Side-chain swaps in a minibinder against HrpB1/HrpK

The target is the Burkholderia type III secretion protein HrpB1/HrpK.

Target sequence: MMELLTELPADAPAMAQAIIEHIEANELDEAEALLARMHDVYPETREVHVFAVTIALVRGRPHEAWQIVNGLPDDRAPELKAICLKVLDDPSWHGYATAHEDSTDPYVRLAMRRLLERD

Starting binder sequence: MSRKEKIKEFAEFLFEKAKEIKEKLEKKSGKEAKRLAILALELLIGAIALFREAGNLEEAFEELAELVAELIEEFVKEIEEEEQ

Modelled complex:
């Protein structure tokens, strides 16, 4: 296995911490590079799409954020999908949130109802 | 450590970071507040998704629900302020 010139953080939380610090500092290229490495080294993080979505939204590229979540199965991350549509100012966001406001998942339900209340 | 335990540990980390970023957000304005609002909300969503995968959703529901409500409000506020 080829060793890297820069040592990786010791675990997934440590690597995520570094990614978070880059995002806080608006160092988005660095965050994106670390994110790709985190998914490779810590496969348990591969279902964590929120960093990629965050980076795209912070860059002002909400269509890229939507492409990420739209590629997920229909029942995966509906709250992320609604958020991306709302940032896009896509008129379907309200209908999408309404379709999920009675979700059996209590967090999806809560998130959708809060989005609709603040409309 | 089992896969589910690793997922739960990572979820707990993201949740604590969401709370930390929310506190920082409250002291910021403009583009920085928007960036932190997006980050905090996304960290919380990630934590919830991982708790769901690990089967731990019920254990912290009240605390997570309160934070979801707060971060959704901050997110909507920051997005609406930018559009003005």
């Amino acid at each position: 296995m080829m060793e890297l010139l820069t040592e990786l953080p010791a675990d997934a939380p440590a690597m995520a911490q570094a990614i978070i610090e880059h995002i806080e500092a608006n160092e988005l290229d660095e965050a994106e590079a670390l994110l790709a490495r985190m998914h490779d080294v810590y496969p348990e993080t591969r279902e964590v799409h929120v960093f990629a979505v965050t980076i795209a939204l912070v860059r002002g590229r909400p269509h890229e954020a939507w492409q990420i979540v739209n590629g997920l199965p229909d029942d995966r991350a509906p709250e992320l999908k609604a958020i991306c549509l709302k940032v896009l100012d896509d008129p379907s966001w309200h209908g999408y949130a309404t379709a999920h406001e009675d979700s059996t998942d209590p967090y999806v339900r809560l998130a959708m109802r809060r989005l609709l209340e603040r409309d | 450590m089992s896969r589910k335990e690793k997922i739960k540990e990572f979820a707990e980390f993201l949740f604590e970071k969401a709370k930390e970023i929310k506190e920082k957000l409250e002291k910021k304005s403009g583009k920085e507040a928007k960036r932190l609002a997006i980050l905090a909300l996304e960290l919380l969503i990630g934590a919830i998704a991982l708790f769901r995968e690990a089967g731990n959703l019920e254990e912290a529901f009240e605390e997570l629900a309160e934070l979801v409500a707060e971060l959704i409000e901050e997110f909507v506020k920051e997005i609406e302020e930018e559009e003005q």

All structures and binding outcomes here are computed predictions, not measurements.

What does L39V/V76A/E80Q do to the starting binder? Predicted affinity is far lower. The shorter V39 only grazes target I23 and T54, A76 gives up the valine's packing against target K86 and R118, and position 80 stays peripheral. Lost nonpolar bulk is a plausible cause, and the start remains the parent sequence.

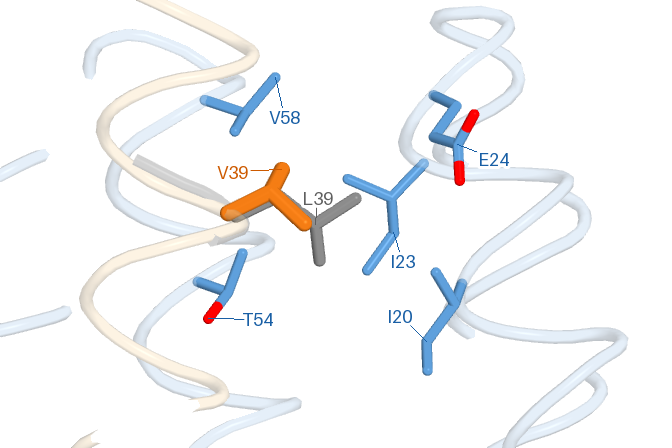
L39V beside target I23 and T54, with the old side chain gray, the new one orange and target residues blue. In every panel, a dashed line is a polar contact in that particular model; the text counts only contacts that most of the models share.

How does K24N/R35Y fare? It brings a large predicted loss. Binder K24 forms a salt bridge with target E24, while binder R35 hydrogen-bonds to the backbone of target I23 and E24. Neither replacement holds a steady contact, suggesting that this patch suits long, positive side chains.

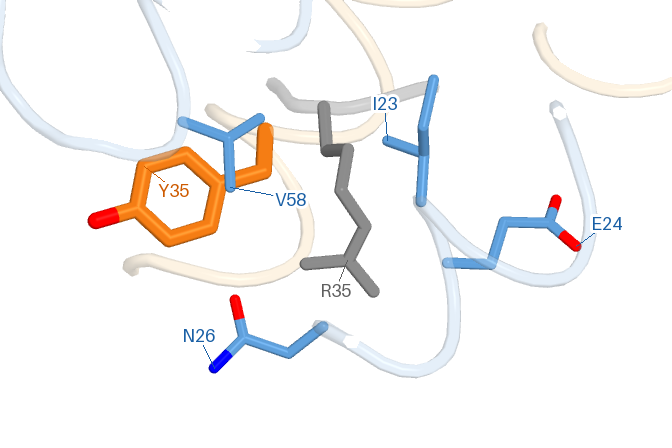
R35Y near target I23, E24, N26 and V58.

What follows from K17E/L41Y/I79V? The swaps are predicted to impair binding. On helix 1, E17 still meets target I20 but lacks the lysine's hydrogen bond to target Q17. Y41 keeps the contact with target I83, and V79 loses a faint touch on target V87. The missing hydrogen bond may contribute.

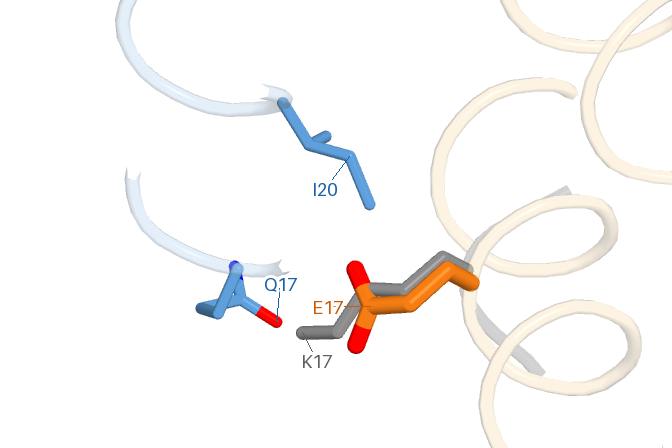
K17E with target Q17 and I20.

What about E73D/E83K, both on helix 3? Predicted affinity is higher, and this becomes the parent sequence. Where E73 only brushes target R118, D73 forms salt bridges with target R114 and R118. K83 turns a like-charge encounter with target D89 into a salt bridge. Better charge pairing probably helps, though neither swap is tested alone.

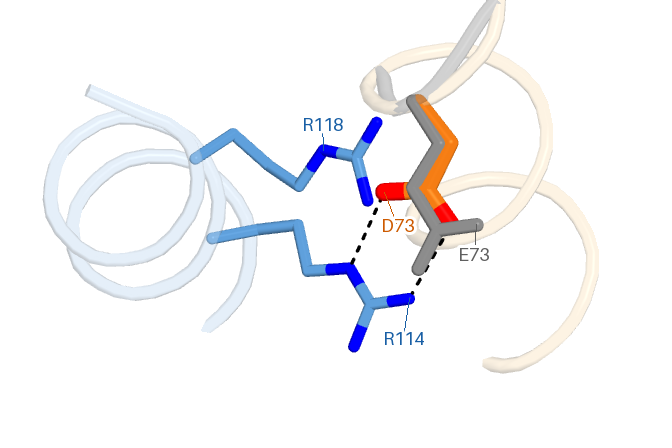
E73D with target R114 and R118.

How does the binder respond to L43F/K83S? The predicted loss is large. F43 lies against target I20 and F51 as leucine does, while S83 drops the bridge to target D89. Either the missing charge or crowding by the rigid ring could be responsible.

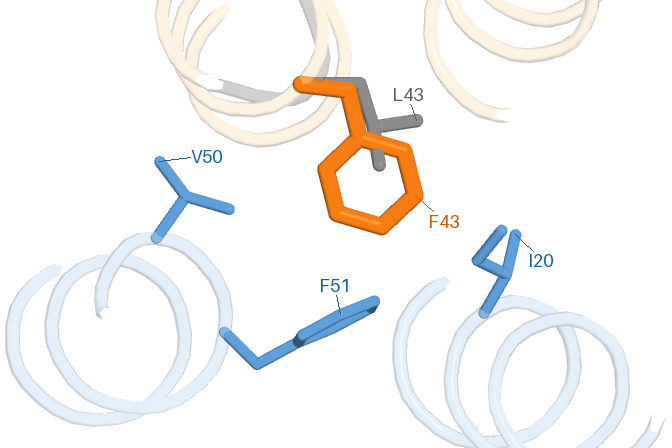
L43F among target I20, V50 and F51.

What comes of K6Q/L50K/F75M? Predicted affinity is lower. K50 trades nonpolar contact with target V48 for a salt bridge to target E47. M75 keeps target I83 but loses the ring's reach to target V87 and L115, and position 6 has no steady contact either way. The new bridge apparently cannot repay the lost packing.

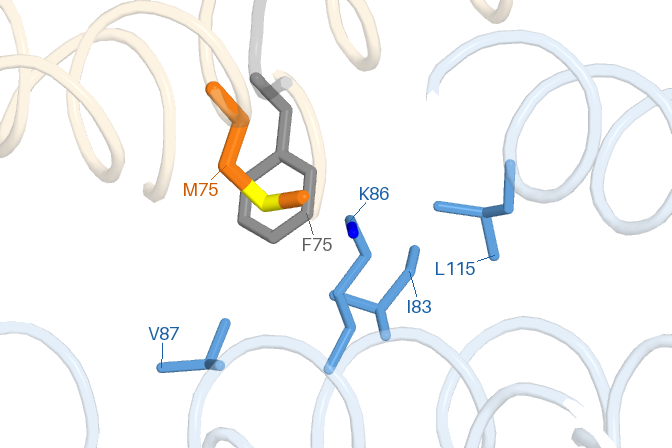
F75M near target I83, V87 and L115.

Where does R52Y/D73L/K83H lead? It leads to a predicted loss. Y52 hydrogen-bonds to target D105 in place of a salt bridge, L73 touches target R118 without pairing charges, and H83 scarcely reaches target D89. Each swap removes charge pairing, a likely shared explanation.

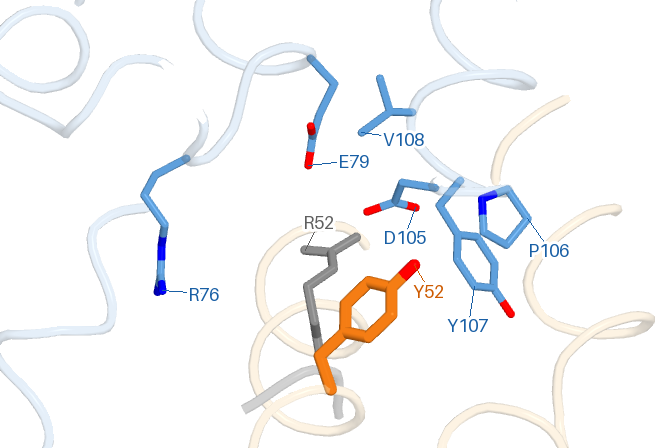
R52Y near target D105 and Y107.

What is the effect of E42M/E81K? The pair is predicted to improve binding and joins the parent sequence. On helix 2, E42 rests against target T54, whereas M42 also reaches target V53, L80 and I83. Flexible, uncharged methionine seems better suited to this largely hydrophobic patch. Position 81 has no steady target contact, though an indirect contribution is possible.

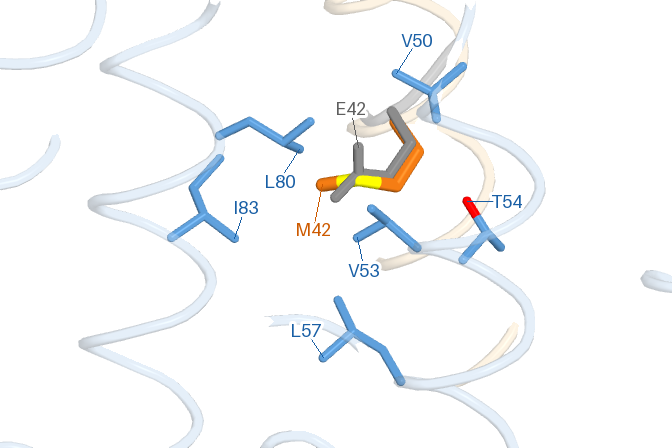
E42M among target V53, T54, L80 and I83.

How does L43W/R52L/D73E compare with that parent sequence? Predicted affinity is much lower. W43 adds contacts, including a hydrogen bond to target E24, but L52 loses the bridges to target E79 and D105, and E73 those to target R114 and R118. Binder F10 and F13 also shed contacts, so the bulky tryptophan may displace helix 1.

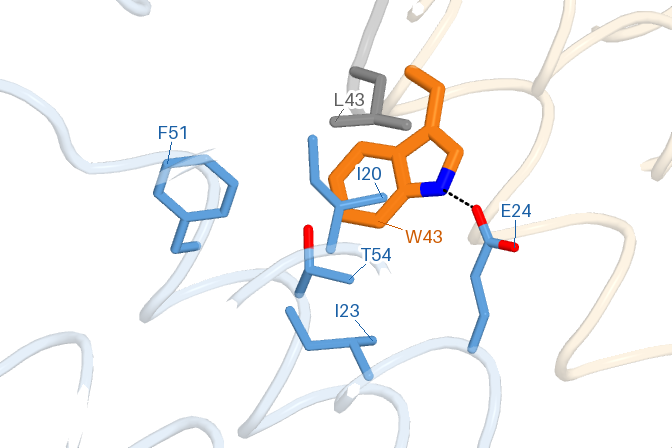
W43 replacing L43 near target I20, E24 and F51.

What happens with D73Q/F75I? This round gives a predicted loss. Neutral Q73 cannot form the aspartate's salt bridges, and I75 loses the phenylalanine's hold on target I83 and V87. The branched side chain may be too short for that surface.

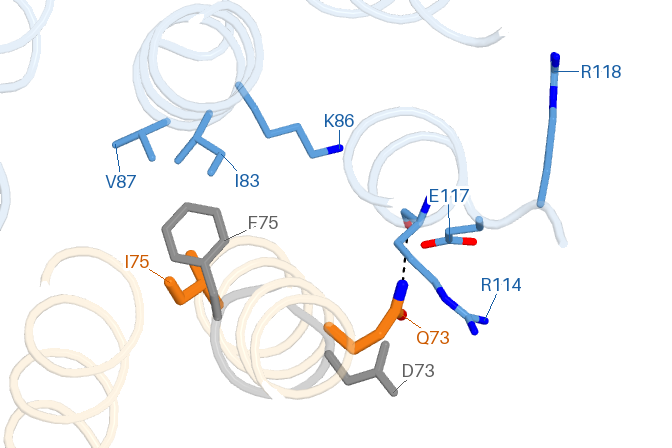
D73Q/F75I with target I83, V87, R114 and R118.

And A11G/D73E? Predicted affinity is about the same, and the parent sequence stays. Position 11 has no steady target contact before or after, while E73 loses the bridges to target R114 and R118. The contacts do not explain this tolerance, which hints that those bridges are dispensable and that K83 may matter more in the fourth round's gain.

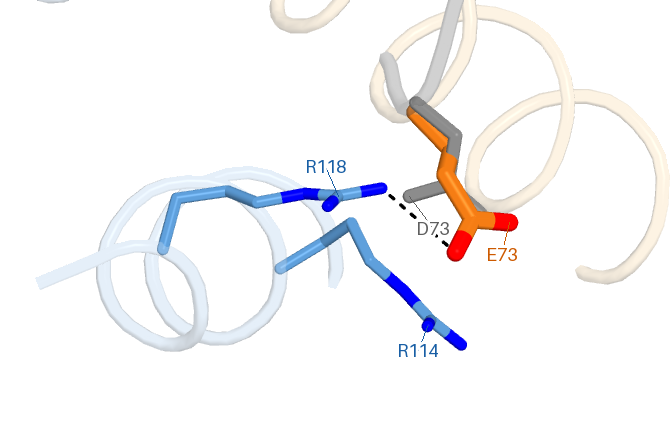
D73E beside target R114 and R118.

What does M42F/V68G/V76I bring? It is predicted to impair binding. F42 exchanges target T54 for target V50 and L57, I76 adds target L115, and G68 abandons target L110 and A111. Glycine both removes packing and tends to destabilize helices, making it a reasonable suspect, although the ring at 42 may share the blame.

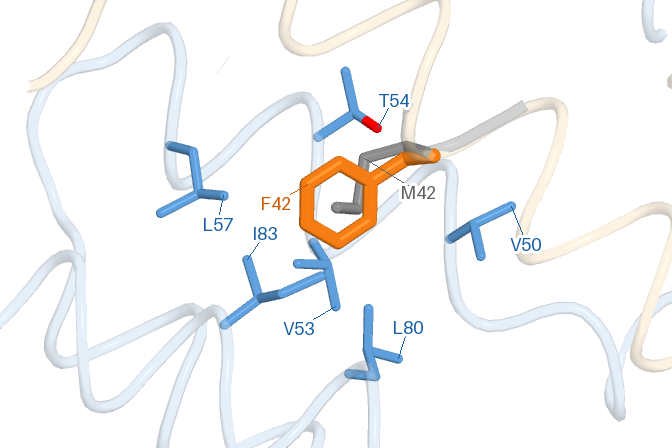
M42F among target V50, V53, T54 and L57.

How does I48V/A60I/F61W turn out? It gives a predicted gain, and all three swaps enter the parent sequence. On helix 3, W61 keeps the phenylalanine's contacts with target P106 and Y107 and extends to target L110. V48 still touches target Y107, and position 60 stays off the interface. The broader ring plausibly covers this nonpolar patch better, but its effect is not isolated.

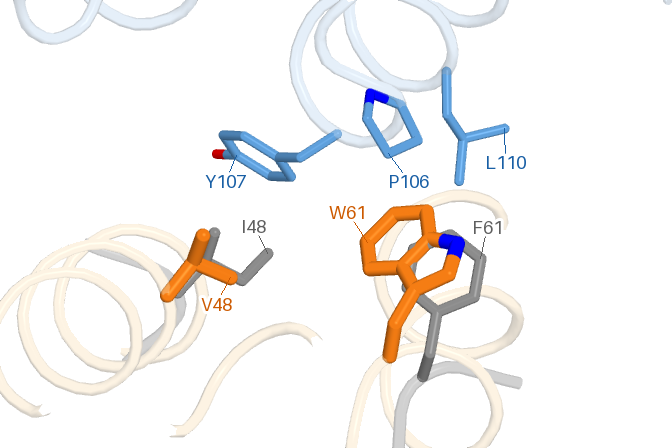
F61W and I48V with target P106, Y107 and L110.

What results from I21V/V76I? Predicted binding is essentially unchanged, and neither swap is kept. V21 draws back from target E24, while I76 retains target L115 and E117 but loses target K86. These positions appear to tolerate small changes in aliphatic size.

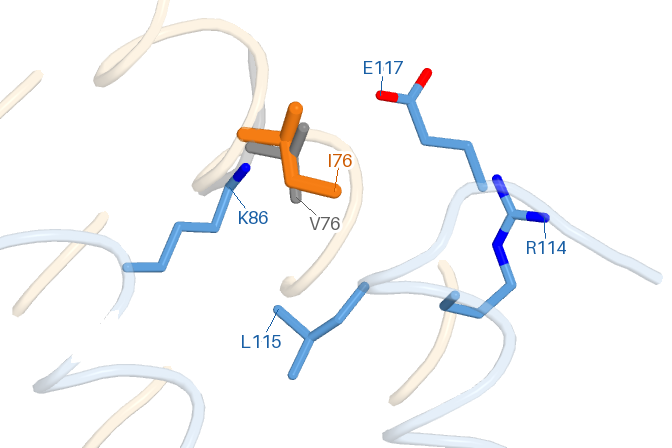
V76I near target K86, L115 and E117.

What about the aromatic swaps F13W/W61Y? Predicted affinity is lower. W13 meets the same target residues as phenylalanine, namely P13, A16, Q17 and I20, while binder K17 loses its packing against target Q17. Y61 falls short of target L110. Crowding at one site or reduced coverage at the other could explain the result.

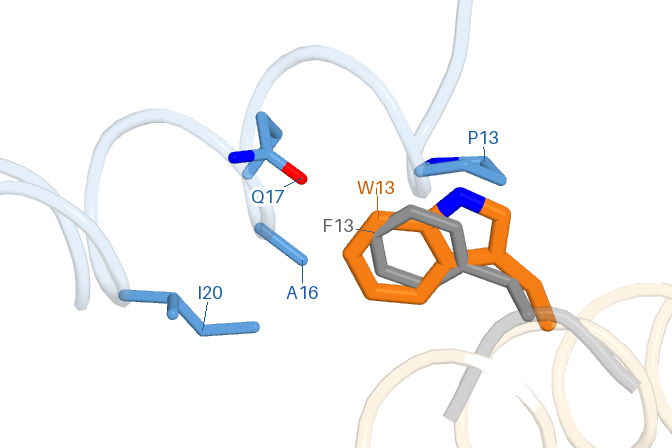
F13W against target P13, A16, Q17 and I20.

How does F13W/I21W do? The outcome is a predicted loss. W13 again finds no new partner, and although W21 adds target I20, the bridge from binder K24 to target E24 disappears. Both rounds containing F13W fare worse, which casts suspicion on it without proving it the cause.

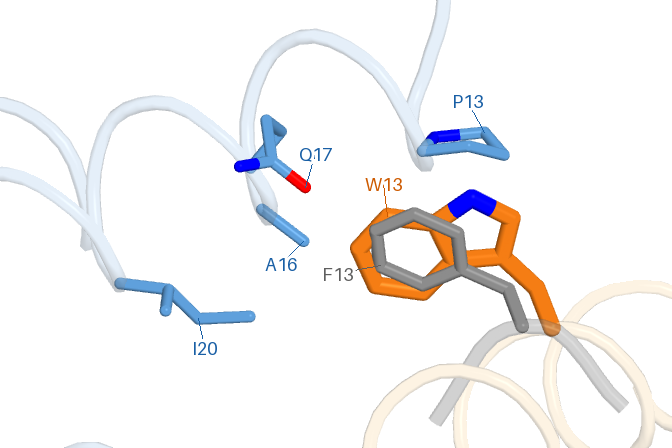
F13W in this round, with target P13, A16, Q17 and I20.

What does L57P/A65L/V76I do on helix 3? Predicted affinity holds roughly level, so the parent sequence stands. Position 57 has no steady contact either way, and I76 again loses target K86. Where alanine only skims target L110, L65 settles against target Y107 and L110, while binder W61 loses target P106 and L110. One contact may simply substitute for another.

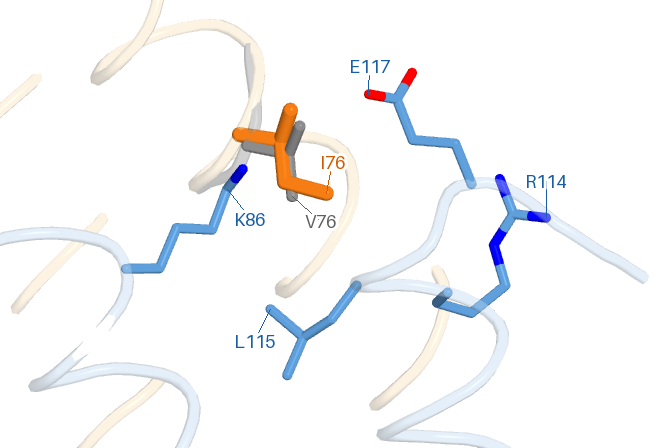
V76I beside target K86, R114, L115 and E117.

How does L36K/W61L fare? The pair is predicted to impair binding and is not kept. K36 turns a packing contact with target E24 into a salt bridge, but L61 retains only target P106, losing target Y107 and L110. The lost aromatic coverage seems to outweigh the new charge pair.

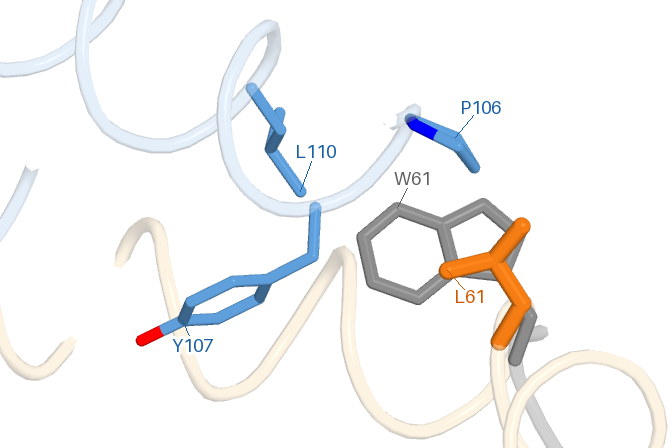
W61L with target P106, Y107 and L110.

The best design overall comes from the thirteenth round. It carries E42M/I48V/A60I/F61W/E73D/E81K/E83K, with a confidently modelled interface and far higher predicted affinity than the start.

Final binder sequence: MSRKEKIKEFAEFLFEKAKEIKEKLEKKSGKEAKRLAILALMLLIGAVALFREAGNLEEIWEELAELVAELIDEFVKEIEKEKQ

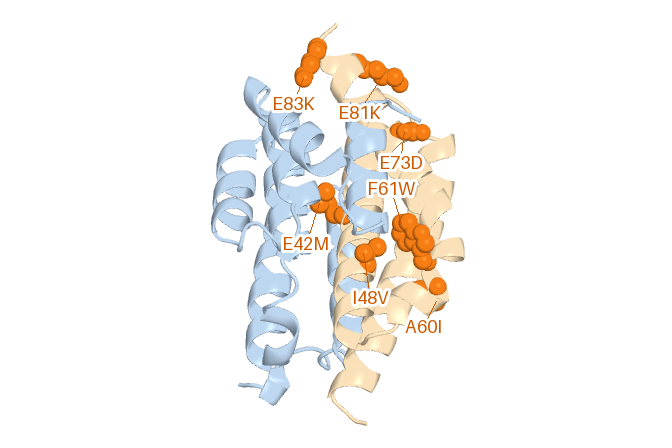
The final complex, with the target pale blue, the binder pale orange and side chains changed from the start as orange spheres.

What does this target want from a binder? Since swaps always come in groups, individual preferences are inferences. The predictions favor a hydrophobic center on binder helix 2, with leucines at 39 and 43 and methionine at 42 reaching target V53, L80 and I83. Binder aromatics flank it: F13 against target P13 and I20, W61 across target P106, Y107 and L110, and F75 on target I83 and V87.

Around this center, the predictions favor positive binder side chains: K17 toward target Q17, K24 and R35 around target E24, R52 toward target D105, and K83 toward target D89. Binder position 73 appears to accept aspartate or glutamate, and 76 valine or isoleucine. The predictions disfavor designs that strip away those positive charges, shrink the nonpolar side chains at binder positions 39, 61, 68 or 75, or put bulkier aromatics at 13, 42 or 43.